# Tuning a minibinder against glutathione peroxidase

The target, glutathione peroxidase: MQPSITDIPVKRIDGASSTLDDFSGQVMLIVNVASKCGLTPQYEGLEALQQHYAGRGFTVLGFPANDFGAQEPGTDDEIQAFCTTNYGVDFPMFSKIVVTGEHKHPLYRVLTQAAPSTPGRERMEERLRGRGRTPTSPPEVLWNFEKFLVGRDGRVVARFAPDTKPDDPELIEAIERALLA

The starting 93-residue minibinder: DKEIIIINVLFEEDSVEEEIKALEEILEILKKNPEFKDAPNVISFYLKDDPNVPLPGLGAMSIEELEEIIEKLKAAPEAKTPADSHRLIYGDV

Here is the predicted structure of the unmutated complex.
Amino acid sequence: MQPSITDIPVKRIDGASSTLDDFSGQVMLIVNVASKCGLTPQYEGLEALQQHYAGRGFTVLGFPANDFGAQEPGTDDEIQAFCTTNYGVDFPMFSKIVVTGEHKHPLYRVLTQAAPSTPGRERMEERLRGRGRTPTSPPEVLWNFEKFLVGRDGRVVARFAPDTKPDDPELIEAIERALLA
Amino acid sequence: DKEIIIINVLFEEDSVEEEIKALEEILEILKKNPEFKDAPNVISFYLKDDPNVPLPGLGAMSIEELEEIIEKLKAAPEAKTPADSHRLIYGDV
């Protein structure tokens, strides 16, 4: 039985201490995000998911991370200002965390242990190598905008590679299934 | 505690030429106002006729980063739209 994420301590991007129990009973799409990444335009699609699904017990949860290419160097205040003004983000955003390696946040320890890899990983590794980046190894998060879908019971039900867009049919189908469970 | 300067830029059309002009004007303002020189800034781009459709924006920028971006955009005439400029600045990863 995989552990539930709901008791894991987190900090909102405005500094408030919390746990993911605030979102208990909702389907959660957990995404590590960055402001200076080629994939940053995905914020638009993530906000569209929030607008479309929030009334059905769904939320996106954004966790800024600077692990990949140093593409999130800003403070929490700068990150919050960026995503709200540039992309209209109104889904929950959290304080910047570490998502890879020995010191990764407990949330990402649970997420990556529950879903150690994703079918799209090889495609994204090839893309990263083509841009001179060195991909991480499973179960580590691969890049900015990797996505974990968590069901209403707080258990991970799917993981999607960074290049899976928020409007990808497989992602949408997974969200719909999780909402009906 | 620290002030964040938010700069909203409205374009008549989504062109890199308008983006460069706006960035140069922003750069001039930041340089002329010492109280803004070290303040982080967030620059957002919008179409004037459809301001609800955001264009790819820039993260928080220093004056030095902004100068480098302007130079890069001027050197790459193949970039025609703000989406092209975002790809030039940040790539596709």

The binder's first two strands lie against a target helix bearing E78, A81, F82, T85 and N86. A binder loop and its second and third helices meet the target stretch from K36 to P41, while its tail reaches target R127, L128, R131 and W143.

All structures and binding outcomes here come from computation rather than measurement. Each variant is built on, and compared with, the best design so far.

## A60->D/M61->D/E65->W/D92->Q

Binder A60, M61 and E65 all contact target K36, while D92 forms salt bridges with target R127 and R131. With these replaced, predicted affinity falls sharply. No reliable pose emerges; lost charge pairing may contribute.

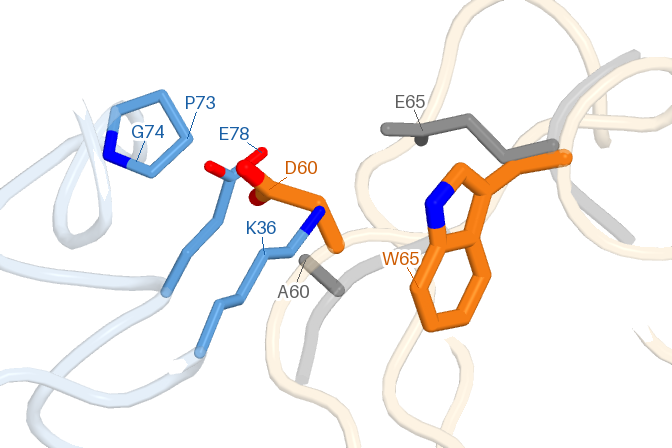
A60->D/E65->W overlaid on the earlier pose near target K36, P73, G74 and E78, with old side chains gray, new ones orange and target residues blue. The close-ups each come from a single predicted structure, whose polar contacts are dashed; the text follows the consensus of the predictions, so the two can differ.

## I6->E/H86->N

Binder I6, on the first strand, touches target T85; H86, on the third helix, meets target G38 and P41. The variant ranks worse. Its placement is uncertain, and either substitution could disturb the packing.

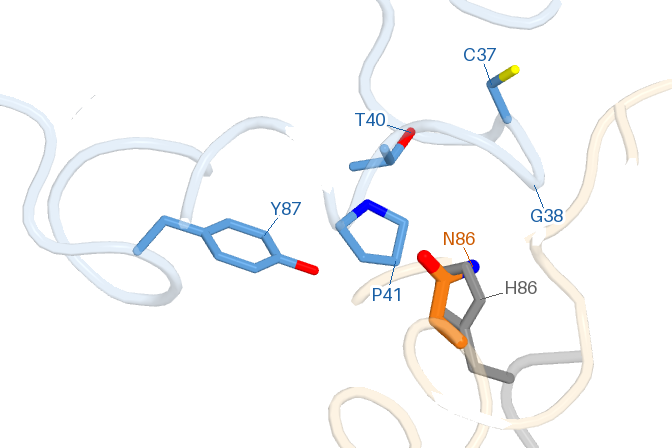
H86->N near target C37, G38, T40, P41 and Y87.

## S44->A/G59->A

Binder S44, on the second strand, hydrogen-bonds to target T85 and N86, and loop residue G59 only grazes target K36 and F82. The alanines are expected to enhance affinity and are kept. A59 nestles against target S35, K36 and F82, and binder H86 gains a hydrogen bond to target C37's backbone. Better packing may outweigh the lost serine bonds, though neither substitution is tested alone.

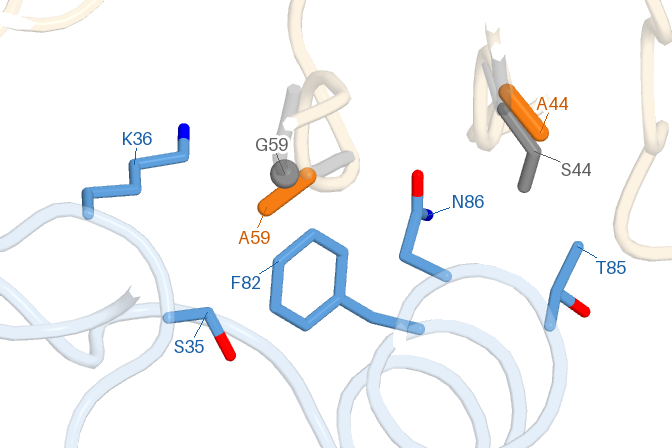
S44->A/G59->A near target S35, K36, F82, T85 and N86.

## H86->D

Binder H86 now bonds to target C37 and rests against P41. Aspartate is predicted to be severely damaging, with no dependable pose. A short, charged side chain probably replaces the ring's packing poorly.

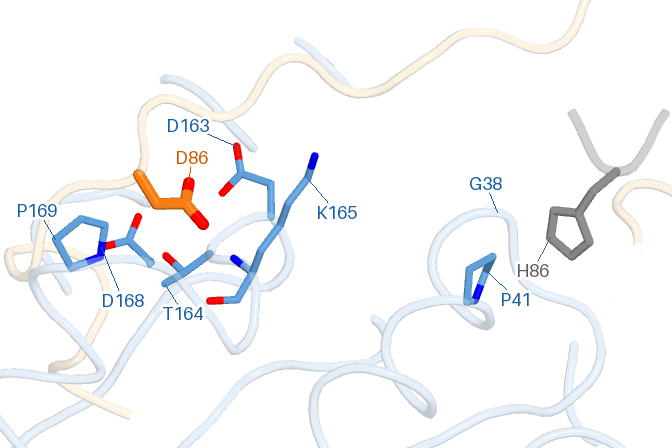
H86->D overlaid on the earlier pose near target G38, P41, D163, T164, K165, D168 and P169.

## V42->I

Binder V42, on the second strand, touches target F82 and T85. Isoleucine ranks better and is carried forward. It contacts target A81 and F82, and its extra carbon plausibly fills this hydrophobic patch more fully, although binder H86 loses its hydrogen bond.

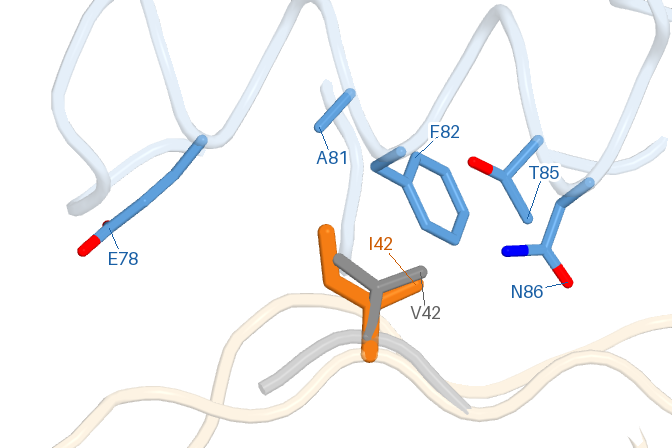
V42->I near target E78, A81, F82, T85 and N86.

## P40->R

On the same strand, binder P40 lies against target E78. With arginine, predicted affinity rises markedly, and the substitution stays. R40 adds a salt bridge to E78, which likely outweighs its proximity to positive target K36. Binder I42 also reaches E78, and H86 regains its bond.

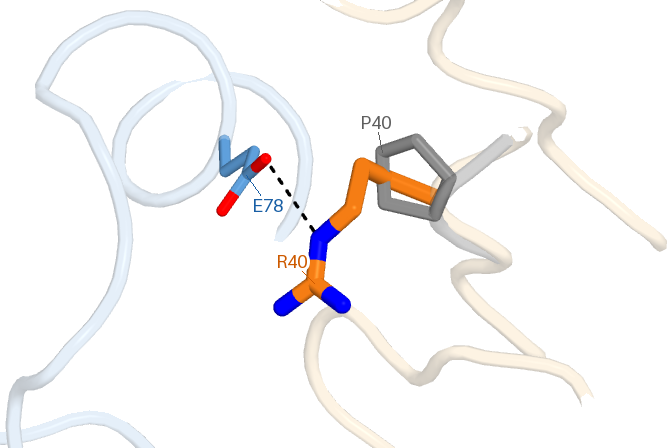
P40->R beside target E78.

## H86->R/V93->N

Binder H86 contacts target C37, G38 and P41. Terminal V93 sits among target R127, L128, R131 and W143, its backbone bonding to Q71 and W143. This variant ranks far worse. R86 loses the C37 bond; N93 bonds to target R127's backbone but gives up Q71, L128 and W143. Polar asparagine may suit this greasy pocket poorly, but either substitution could be responsible.

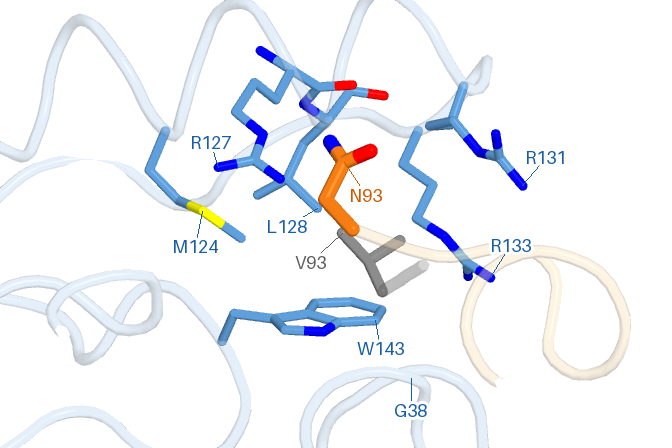
V93->N near target G38, M124, R127, L128, R131, R133 and W143.

## V9->P

Binder V9, in the first strand, makes no lasting target contact. Proline is expected to reduce affinity greatly. It stays off the target too, but binder I4 loses target D77 and I42 loses E78. Lacking a backbone NH, proline may distort the supporting sheet.

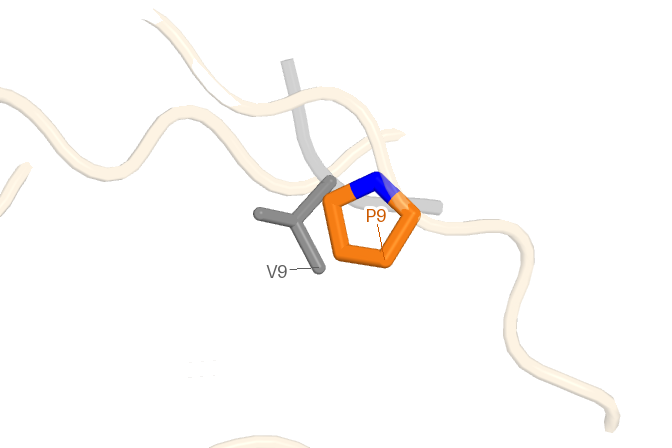
V9->P, with no target residue close enough to draw.

## A44->S/A59->L/M61->F/V93->I

Binder A44 skims target T85 and N86, A59 and M61 adjoin target K36, and V93 occupies the W143 pocket. Predicted affinity falls steeply for this variant. S44 bonds to target N86, L59's backbone bonds to K36, and F61 reaches P73 and G74; I93 gains target M124 but loses the Q71 bond. The added contacts do not explain the result, though crowding might.

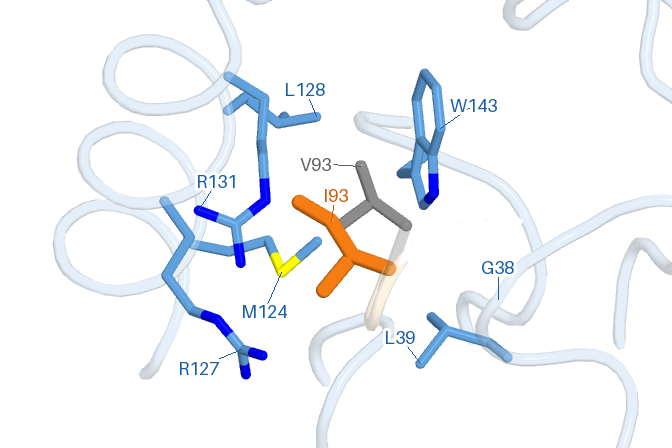
V93->I near target G38, L39, M124, R127, L128, R131 and W143.

## Y90->Q

Binder Y90, on the third helix, leans on target K36 and C37. Glutamine is predicted to be damaging. It keeps those contacts and bonds to the C37 backbone, but binder H86 loses its own bond there and I6 leaves target T85. The aromatic ring may seat this helix better.

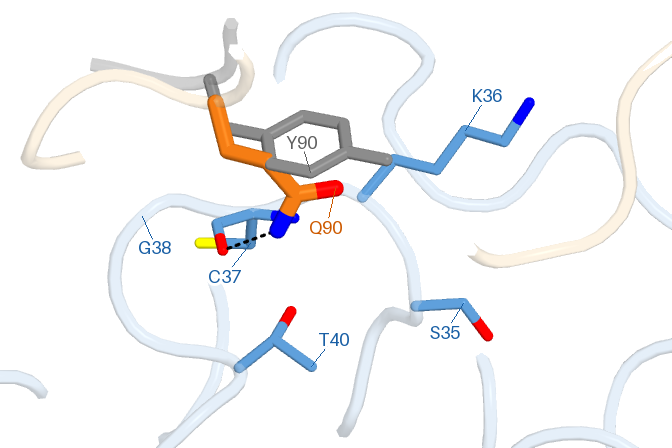
Y90->Q near target S35, K36, C37, G38 and T40.

## Y46->R/P54->K

Binder Y46, on the second strand, bonds to target T85's backbone, while loop residue P54 brushes target N86. The pair is predicted to be advantageous and is retained. R46 preserves the bond and K54 reaches target Y87, although binder H86 loses its C37 bond. Lysine's reach may help, but its contribution cannot be separated from arginine's.

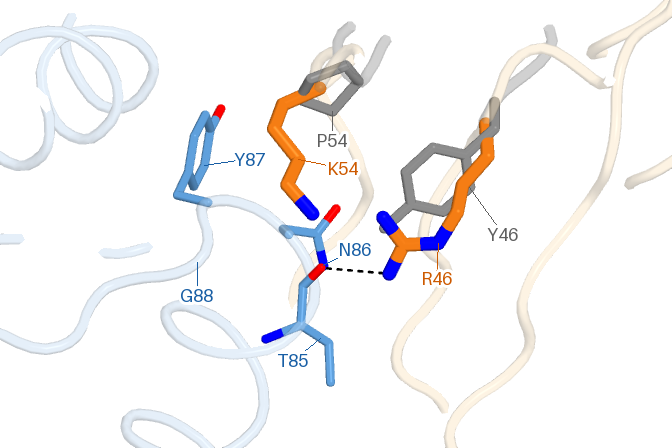
Y46->R/P54->K near target T85, N86, Y87 and G88.

## I6->E/K37->A

Binder I6 touches target T85, whereas binder loop residue K37 has no consistent partner on the target. The variant ranks much worse and cannot be placed reliably. Both variants containing E6 fare poorly, suggesting a nonpolar preference, though neither isolates it.

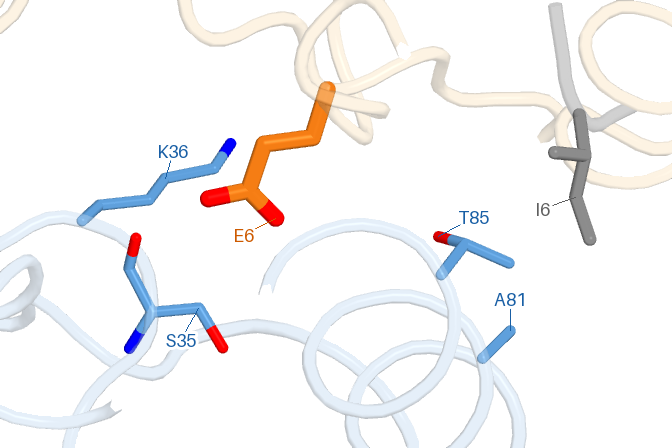
I6->E overlaid on the earlier pose near target S35, K36, A81 and T85.

## N8->I

Binder N8, in the first strand, has no persistent target contact. Isoleucine is expected to reduce affinity substantially. It adds no contact, while binder I6 loses target T85 and G57 loses a backbone bond to target N86. Asparagine may help position the sheet and loop.

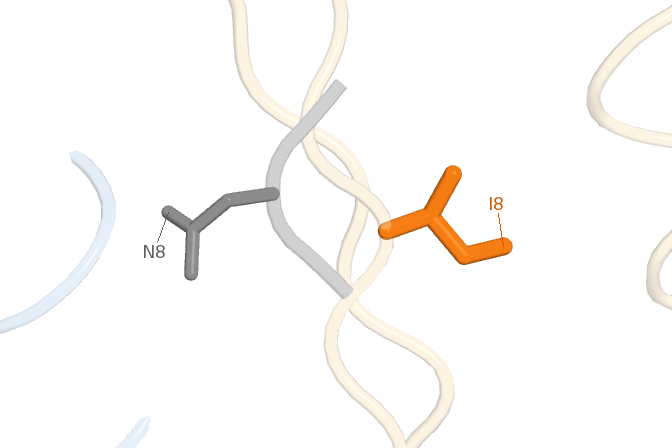
N8->I, with no target residue within drawing range.

## I4->H/R46->N/A60->H/D92->Y

Binder I4 touches target D77 and E78, R46 bonds to T85, A60 meets K36 and E78, and D92 engages R127 and R131. The combination is predicted to be highly damaging. The histidines keep their predecessors' contacts, but N46 loses T85, Y92 forfeits the salt bridge and backbone bond, and binder V93 loses its W143 bond. These polar losses are a likely cause.

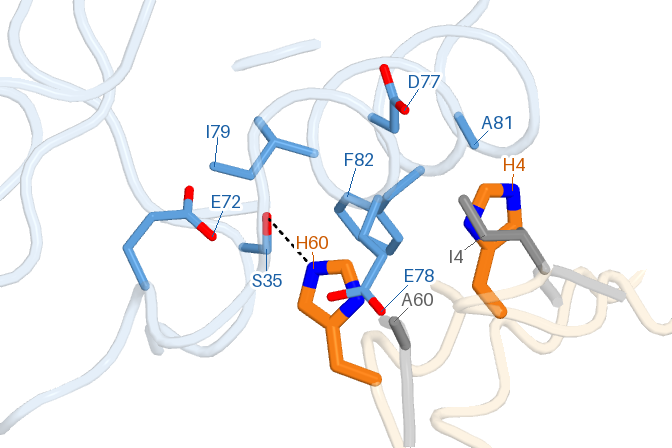
I4->H/A60->H near target S35, E72, D77, E78, I79, A81 and F82.

## E65->Y

Binder E65, on the second helix, forms a salt bridge with target K36. With tyrosine, predicted affinity falls sharply. The neutral ring scarcely reaches the lysine, suggesting that the charge pairing matters.

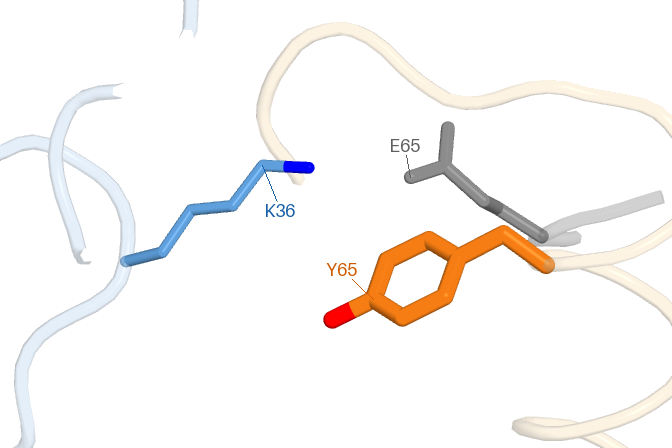
E65->Y beside target K36.

## E12->P/A39->G

Binder E12 and A39 lie in loops without stable target contacts. The variant ranks far worse. Neither new residue engages the target, and binder I6 loses target T85. Altered loop geometry is a possible, indirect cause.

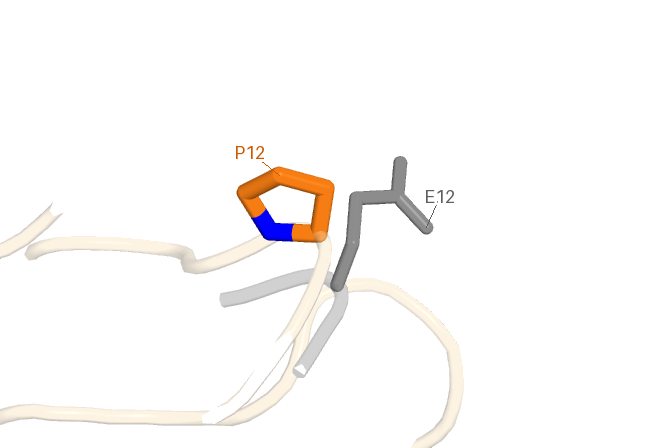
E12->P, with no target residue near enough to show.

## F11->L/E13->K/E18->D/A79->V

Binder F11 in the first strand, E18 in the first helix, and loop residues E13 and A79 all lack sustained target contacts. These substitutions are expected to enhance affinity and are kept. The new residues also stay off the interface, so contacts do not explain the gain.

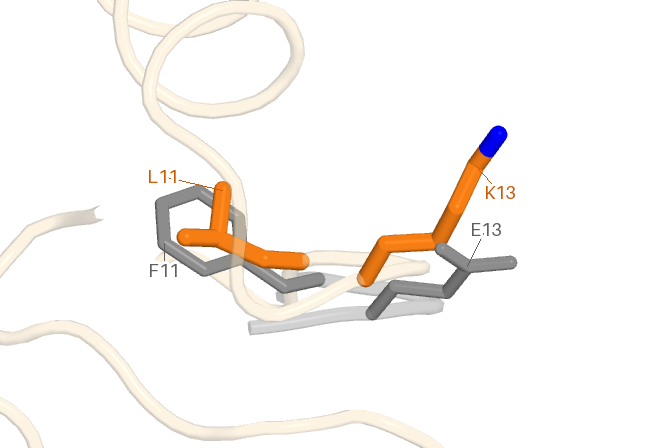
F11->L/E13->K, with no target residue close enough to draw.

## The final design

The best design overall: DKEIIIINVLLEKDSVEDEIKALEEILEILKKNPEFKDARNIIAFRLKDDPNVKLPGLAAMSIEELEEIIEKLKAAPEVKTPADSHRLIYGDV

It carries F11->L/E13->K/E18->D/P40->R/V42->I/S44->A/Y46->R/P54->K/G59->A/A79->V. It ranks far better than the start, and its interface is predicted with confidence.

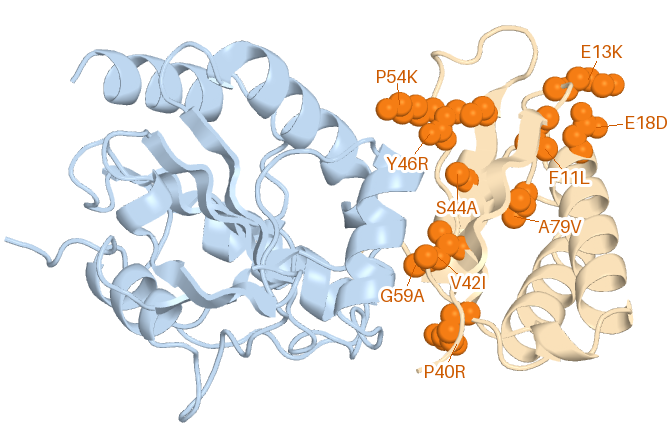
The final complex, with the target pale blue, the binder pale orange and side chains that differ from the start as orange spheres.

## What this target wants from a binder

Along the target helix, the predictions favor arginine at binder position 40 to pair with target E78, and isoleucine at 42 against target A81 and F82. Combined substitutions point more tentatively to nonpolar residues at 4 and 6, a long hydrogen-bond donor at 46, lysine at 54, and alanines at 44 and 59.

Around target K36 to P41, they favor histidine at binder position 86, tyrosine at 90 and glutamate at 65, although the E65 salt bridge is not among the final model's contacts. At the tail, they appear to favor aspartate at 92 facing target R131, and a compact hydrophobic valine at 93 beside target L128 and W143.

The predictions argue against removing these charge pairs, placing an acid at binder position 86 or perhaps 6, and enlarging several interface residues at once. Supporting positions need care too: isoleucine at 8 and proline at 9 each sharply lower predicted affinity without any lasting contact with the target.